# Fitting a minibinder to a bacterial ribbon-helix-helix protein

A tyrosine on one of the target's helices sits where two binder helices meet it, offering both a ring for packing and a hydroxyl for hydrogen bonds. The target is a bacterial ribbon-helix-helix domain-containing protein.

Target sequence: MARNARISHGKSNESSKHGGDPRRSRTVRFSDSEWRLVEDAALRQGIPASQFVRAATLAAAEERLDRPAETVVPPGYLALIEDIYRGVYLLTTLRGQELLRAERKDELDDILDDGHKAMAEALGEKPA

Starting minibinder: MKKFFKNPKRYKELVKKLVGAKTPGEQYKLMKKELRKVRTIRKLIELVFIFQEAHIKFLEKQNQ

In silico complex, binder last:
């Protein structure tokens, strides 16, 4: 059942790291050359190698969580997308042939450009 | 800032492969094989751009 896992940190300012979230050891393997690269980078920043690894890894994770394009697509969704794309392909073929035969390629190109812009905006690649 | 899906060599090779299909049915089957390899939304978006370019170029060739 739900436990009252309320941490006593309600009195701290909320900008600090939560004391009720203990750090646990995790194991990651590096070759000697990989670890030397890490040590050199950490030294340049003036921090211990372990601190460098933790900070860099958390920053990378936070960046990925702010970028929905890195989300894994569940396999069931891929099957659905394939079925939808079959219809898209058919309609694109029929309409594209109509426009090309009528020498209206510029309208076809505009539709494609609009679609690319809308897709990029939906994924947050352009703020404005 | 830099987008890793900007591999112009892979992009051009896949567009060329898809445009080289002989029929729409063959092109779609190739596209379906690529869709089945997708694991992330980034890859899916990259494929949509590739597919749209290749699809229209294929239709232009058929209309000539």
């Amino acid at each position: 059942m739900a436990r009252n896992a309320r941490i006593s940190h309600g009195k701290s300012n909320e900008s600090s790291k939560h004391g009720g979230d203990p750090r646990r050891s995790r194991t990651v393997r590096f070759s000697d050359s990989e670890w030397r690269l890490v040590e050199d980078a950490a030294l340049r920043q003036g921090i211990p190698a372990s601190q460098f690894v933790r900070a860099a890894t958390l920053a990378a994770a936070e960046e990925r969580l702010d970028r929905p394009a890195e989300t894994v697509v569940p396999p069931g969704y891929l099957a659905l997308i394939e079925d939808i794309y079959r219809g898209v392909y058919l309609l694109t073929t029929l309409r594209g042939q109509e426009l090309l035969r009528a020498e209206r390629k510029d309208e076809l190109d505009d539709i494609l450009d609009d679609g690319h812009k809308a897709m990029a905006e939906a994924l947050g690649e352009k703020p404005a | 800032m830099k987008k890793f899906f900007k591999n112009p060599k892979r992009y051009k090779e896949l567009v060329k492969k898809l445009v080289g299909a002989k029929t729409p049915g063959e092109q779609y089957k190739l596209m379906k094989k690529e869709l089945r390899k997708v694991r992330t939304i980034r890859k899916l978006i990259e494929l949509v751009f590739i597919f749209q370019e290749a699809h229209i170029k294929f239709l232009e060739k058929q209309n000539q």

That tyrosine is target Tyr89, reached by binder helices 2 and 3. The binder has 64 residues and carries every substitution; the target residues named here all have higher numbers. All structures and binding outcomes are predictions, with no experimental measurements behind them.

## The target's tail and central helix

Problem. Binder Phe4, in a loop, has no steady target contact, while Phe51 in helix 3 rests against target Tyr85. What does F4Y+F51M do to the starting design?

Solution. The design is more likely to bind, by the model, and becomes the running best. Tyr4 reaches target Glu125 and Met51 keeps Tyr85, although binder Leu35 loses that ring. Either the tail contact or methionine's flexibility might help.

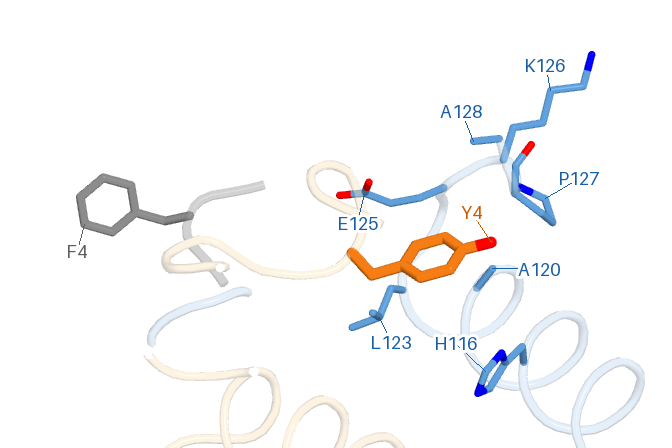
F4Y near target Leu123 and Glu125, with the old binder laid onto the new pose, the old side chain gray, the new one orange and target residues blue. Here and below, any dashes link polar atoms that lie close in one sampled model; the text goes by what most predictions agree on, which may be fewer bonds.

Problem. Binder Leu35 grazes target Leu78, Ile81 and Glu82, Arg39 pairs its backbone with Val73, and Leu59 lies against Thr93 and Gly96. How does L35E+R39E+L59K fare?

Solution. By the model, it is far less likely to bind, and no reliable pose emerges. Charging two leucine positions plausibly makes them costly to bury.

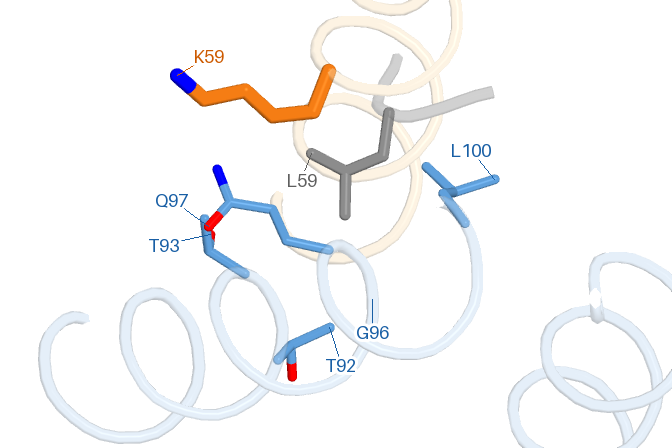
L59K beside target Thr93, Gly96 and Leu100.

Problem. Binder Tyr4 touches target Glu125, and Leu35 in helix 2 brushes the patch around Ile81. What follows from Y4I+L35S?

Solution. Binding becomes far less likely, and the model cannot place the binder with confidence. Small, polar serine may weaken helix 2 or its packing, but isoleucine could share the blame.

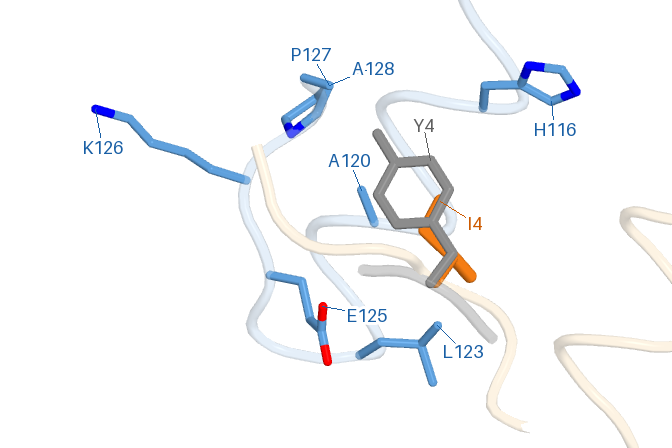
Y4I, laid onto the earlier design's pose, near target Leu123 and Glu125.

Problem. Binder Val38, in the loop before helix 3, contacts target Leu78, while Ile56 meets Leu108 and Leu112. What is the effect of V38L+I56L?

Solution. The model rates this design far less likely to bind and finds no dependable pose. Both positions stay hydrophobic, which suggests that shape matters at one or both.

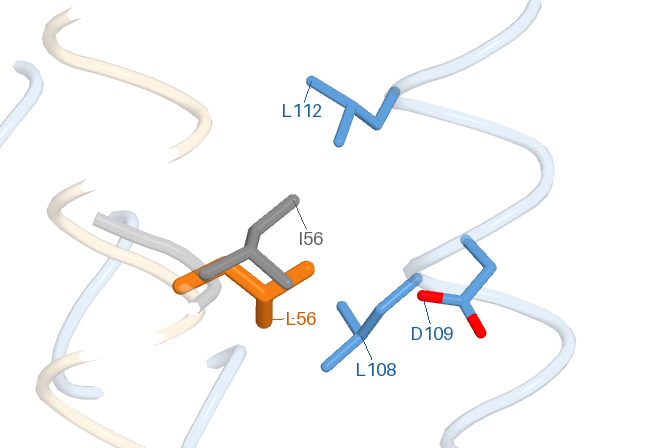
I56L beside target Leu108, Asp109 and Leu112.

Problem. Binder Tyr4 meets target Glu125, Phe49 rests on His116 and Met119, and Glu53 skims Leu112. Where does Y4F+F49L+E53V stand?

Solution. It is about as likely to bind, by the model, so the running best stays. Phe4 settles against target Met119, Ala120 and Leu123, Leu49 keeps its predecessor's partners, and Val53 grazes His116. This patch seems to accept different hydrophobic shapes.

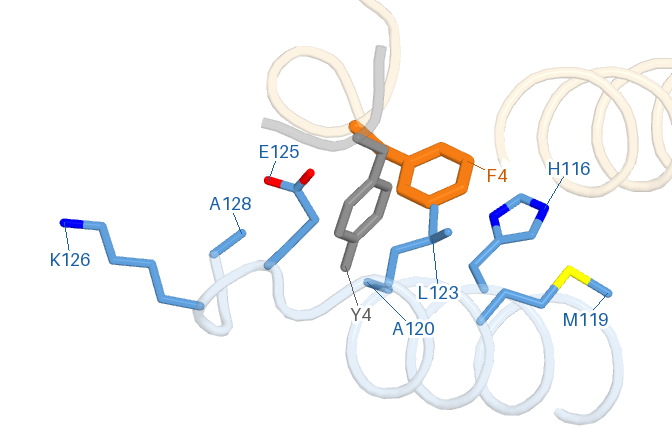
Y4F near target Met119, Ala120 and Leu123.

Problem. Binder Leu35 lightly touches target Leu78, Ile81 and Glu82, and nearby Val38 also meets Leu78. What happens with L35Y+V38A?

Solution. This pair is far less likely to bind, by the model, with no trustworthy pose. Tyrosine might crowd the site, or alanine might leave a gap.

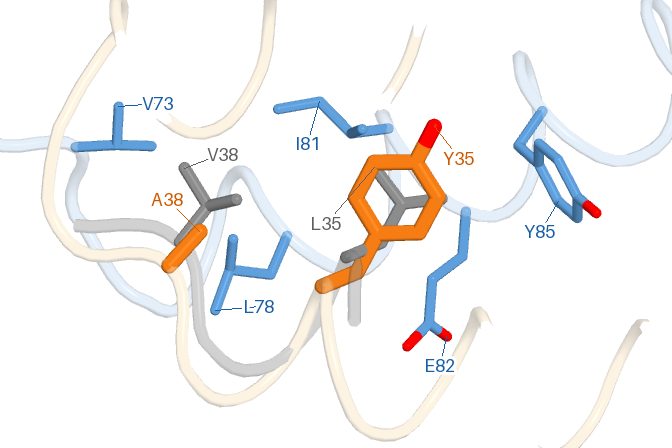
L35Y+V38A near target Leu78, Ile81 and Glu82.

## Along target Thr93 and Leu100

Problem. Binder His55 lies against target Tyr89 and Thr92 and hydrogen-bonds to Thr93; Leu59 covers Thr93 and Gly96. How does H55D+L59M compare?

Solution. The model makes binding far less likely and gives no firm pose. Aspartate is the likelier cause, since it puts a short, charged group where a ring fits, but neither substitution is tested alone.

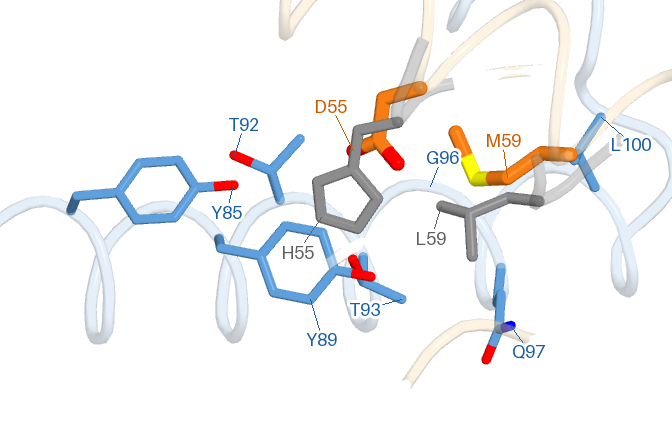
H55D+L59M beside target Tyr89, Thr92, Thr93 and Gly96.

Problem. Near the end of helix 3, binder Asn63 touches target Leu100. What does N63H do?

Solution. By the model, the design is more likely to bind, and it takes over as the running best. His63 keeps the packing and adds a hydrogen bond to the Leu100 backbone. The gain belongs to this substitution, probably because the longer side chain can do both jobs.

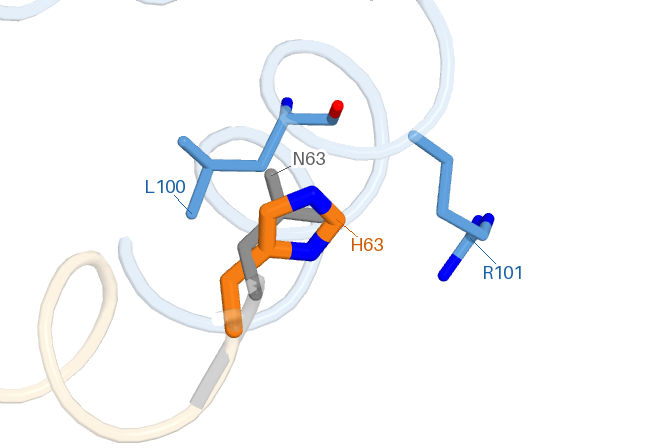
N63H beside target Leu100 and Arg101.

## Around target Glu82, Tyr85 and Tyr89

Problem. Binder Lys6 has no steady target partner, Lys32 leans on target Glu82, and Met51 on Tyr85. What comes of K6R+K32I+M51P?

Solution. It is far less likely to bind, by the model, and its pose is uncertain. Proline lacks the backbone amide hydrogen that a helix relies on, so it may distort helix 3.

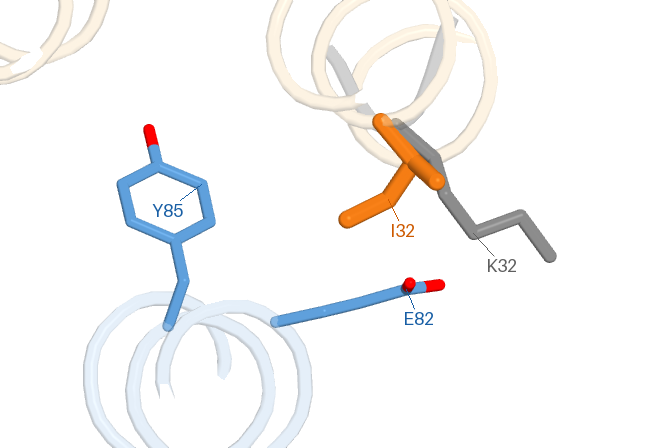
K32I near target Glu82 and Tyr85.

Problem. Binder Met31 contacts target Tyr89, Lys32 contacts Glu82, and Val48 just reaches Tyr85. How does M31H+K32I+V48L fare?

Solution. The model finds it more likely to bind, and all three substitutions carry forward. His31 packs against target Tyr85 and hydrogen-bonds to it, Ile32 retains Glu82, and Leu48 has no steady target contact. Binder Leu35 also settles onto target Ile81. Histidine's polar ring plausibly suits the tyrosine, though its contribution is not isolated.

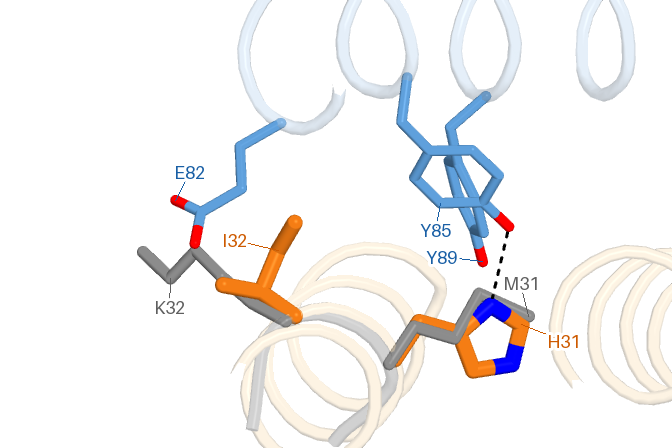
M31H+K32I beside target Glu82, Tyr85 and Tyr89.

Problem. Binder Tyr28 spans target Tyr85, Arg86 and Tyr89, while Ile56 sits among Leu108, Ile111 and Leu112. What does Y28M+I56D change?

Solution. Binding is less likely, by the model. Met28 loses Tyr85, and Asp56 keeps only Leu112. Reduced packing and a charge in a hydrophobic patch are both reasonable explanations.

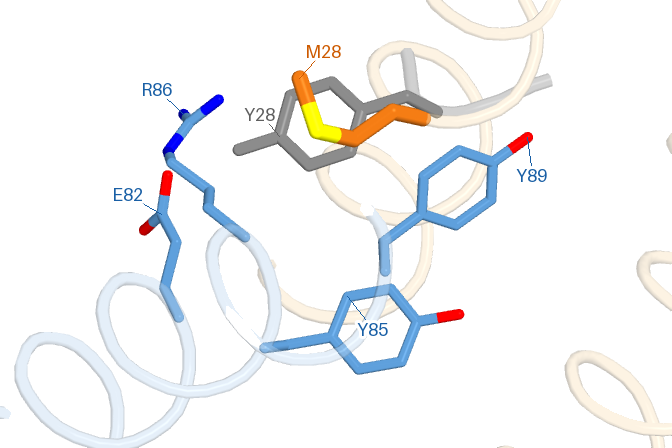
Y28M near target Tyr85, Arg86 and Tyr89.

Problem. The backbone of binder Pro24 hydrogen-bonds to target Tyr89, Gln52 grazes Ile111, Leu112 and Gly115, and Glu60 touches Leu100 and Lys105 near the like-charged Asp109. What about P24N+Q52F+E60K?

Solution. The model leaves it about equally likely to bind, and nothing carries forward. Asn24 keeps the backbone bond, Phe52 meets target Thr92, Ile111 and Leu112, and Lys60 forms a salt bridge with Asp109. Losses may offset these gains: Lys60 leaves Leu100, Ile56 leaves Leu112, and Gln27 drops its hydrogen bond to Tyr89.

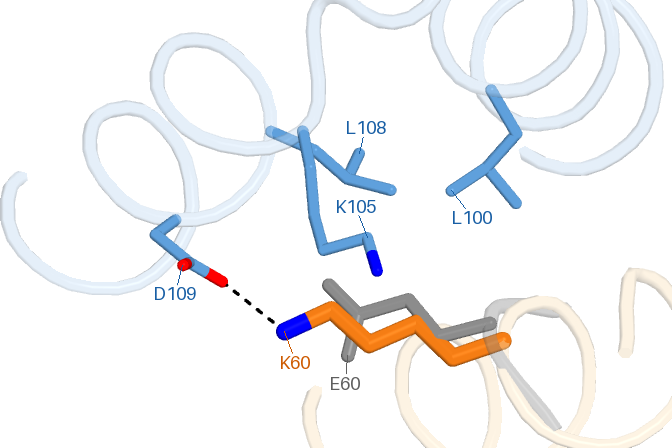
E60K near target Leu100, Lys105 and Asp109.

Problem. Binder Met51 rests against target Tyr85. What does M51Y do by itself?

Solution. It makes the design far less likely to bind, by the model. Tyr51 still touches Tyr85, and the contacts hardly explain so large a drop. Because the starting design accommodates phenylalanine here, the added hydroxyl or the changed surroundings may be responsible.

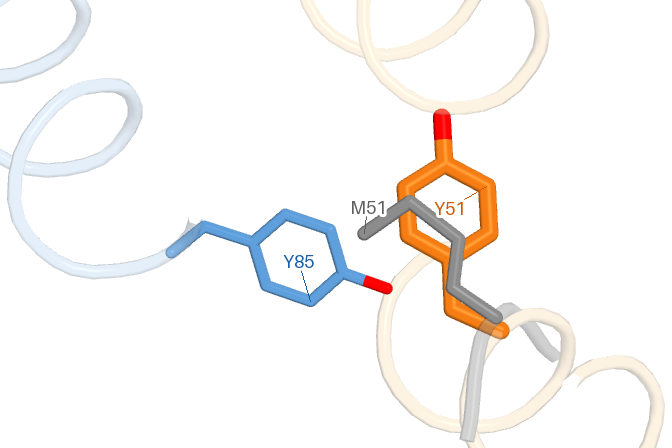
M51Y beside target Tyr85.

Problem. Binder His31 packs against and hydrogen-bonds to target Tyr85, and Ile32 touches Glu82. How does H31D+I32H compare?

Solution. The model judges it less likely to bind. Both new residues keep those contacts, but binder Pro24 loses its bond to target Tyr89, and Leu35 leaves Ile81. Helix 2 may sit less well, perhaps because aspartate is a poor helix former.

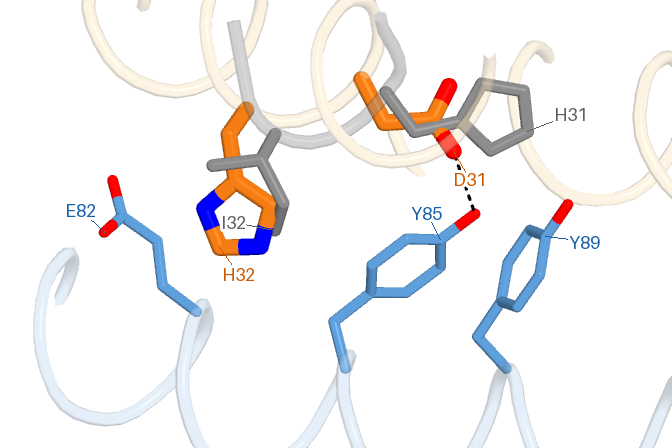
H31D+I32H beside target Glu82, Tyr85 and Tyr89.

## From the tyrosines to target Lys105

Problem. Binder Tyr28 covers target Tyr85, Arg86 and Tyr89, Leu35 meets Ile81 and Glu82, and His63 bonds to the Leu100 backbone. What results from Y28F+L35F+H63N?

Solution. By the model, binding is far less likely. Phe28 keeps the same partners, Phe35 trades Glu82 for Tyr85, and Asn63 only brushes Leu100 and Arg101. Undoing N63H probably contributes, and extra bulk at position 35 may too.

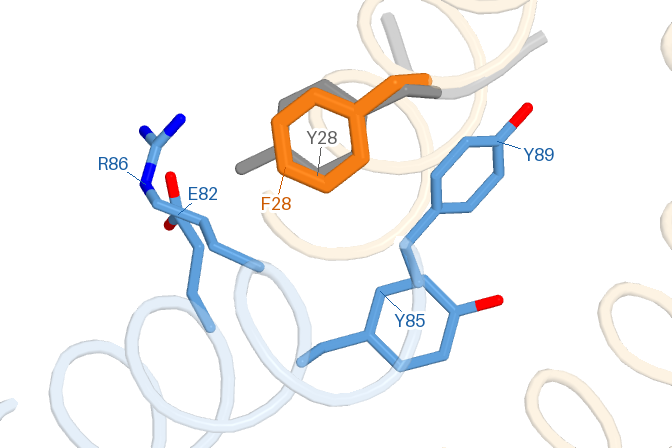
Y28F near target Tyr85, Arg86 and Tyr89.

Problem. Binder Lys29 in helix 2 has no steady target contact; Glu60 lies against target Leu100 and Lys105, close to Asp109. What does K29E+E60I do?

Solution. This design is more likely to bind, by the model, and becomes the running best. Glu29 also lacks a steady partner, while Ile60 keeps Leu100 and Lys105 without placing a negative charge near Asp109. Relieving repulsion while preserving packing may be the advantage, since Lys60 gives up Leu100. An indirect effect of Glu29 remains possible.

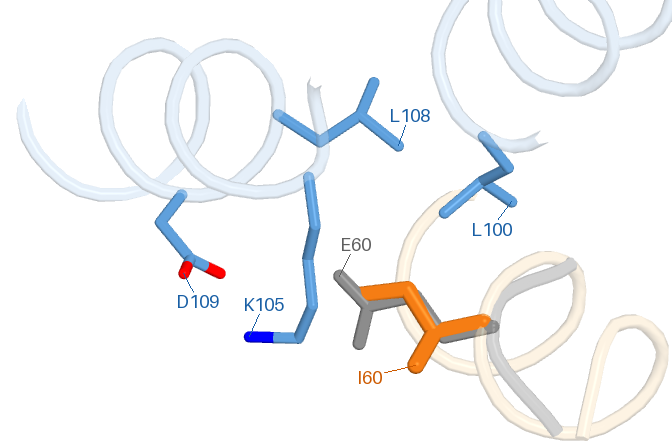
E60I beside target Leu100, Lys105 and Asp109.

Problem. Binder Val15 in helix 1 makes no steady target contact, whereas His55 touches target Tyr89, Thr92 and Thr93, hydrogen-bonding to the last. How does V15L+H55N fare?

Solution. The model ranks it far less likely to bind. Leu15 stays off the interface, and Asn55 retains Tyr89 and Thr92 but loses Thr93 entirely. Asparagine may be too short, although Leu15 could also disturb the binder's fold.

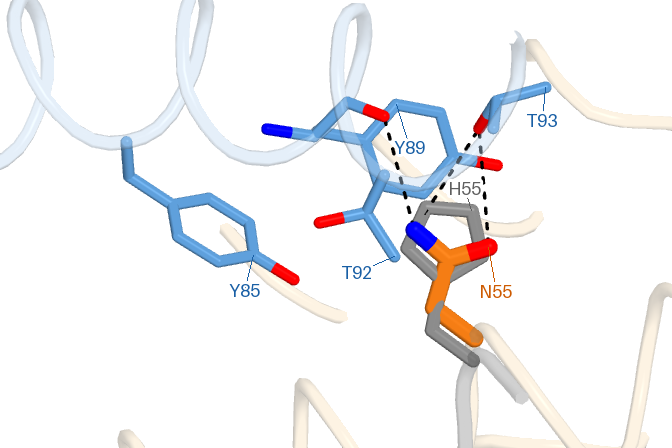
H55N beside target Tyr89, Thr92 and Thr93.

## The whole interface

The best design overall carries F4Y+K29E+M31H+K32I+V48L+F51M+E60I+N63H. By the model, it is far more likely to bind than the start, and its interface is predicted with confidence.

Final sequence: MKKYFKNPKRYKELVKKLVGAKTPGEQYELHIKELRKVRTIRKLIELLFIMQEAHIKFLIKQHQ

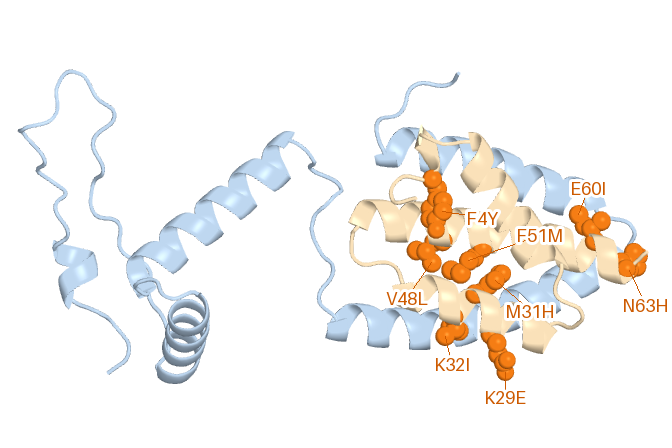
The final complex, with the target pale blue, the binder pale orange and side chains that differ from the start as orange spheres.

The predictions favor surrounding target Tyr85 and Tyr89 with packing and hydrogen bonds, supplied by binder Gln27, Tyr28, His31, flexible Met51 and the Pro24 backbone. Along helix 3, they favor histidine at 55 and 63 for bonds to target Thr93 and the Leu100 backbone, and hydrophobic side chains at 49, 56, 59 and 60. Binder Arg39, Ile41 and Arg42 pair their backbones with the target loop from Ala69 to Val73, while Arg36 and Arg42 form salt bridges with Glu82 and Glu70, respectively.

The predictions disfavor replacing binder Leu35, Val38 or His55, putting aspartate at 56, and placing proline or tyrosine at 51. Only N63H and M51Y are tested alone, so the other preferences are inferred from contacts and combined substitutions.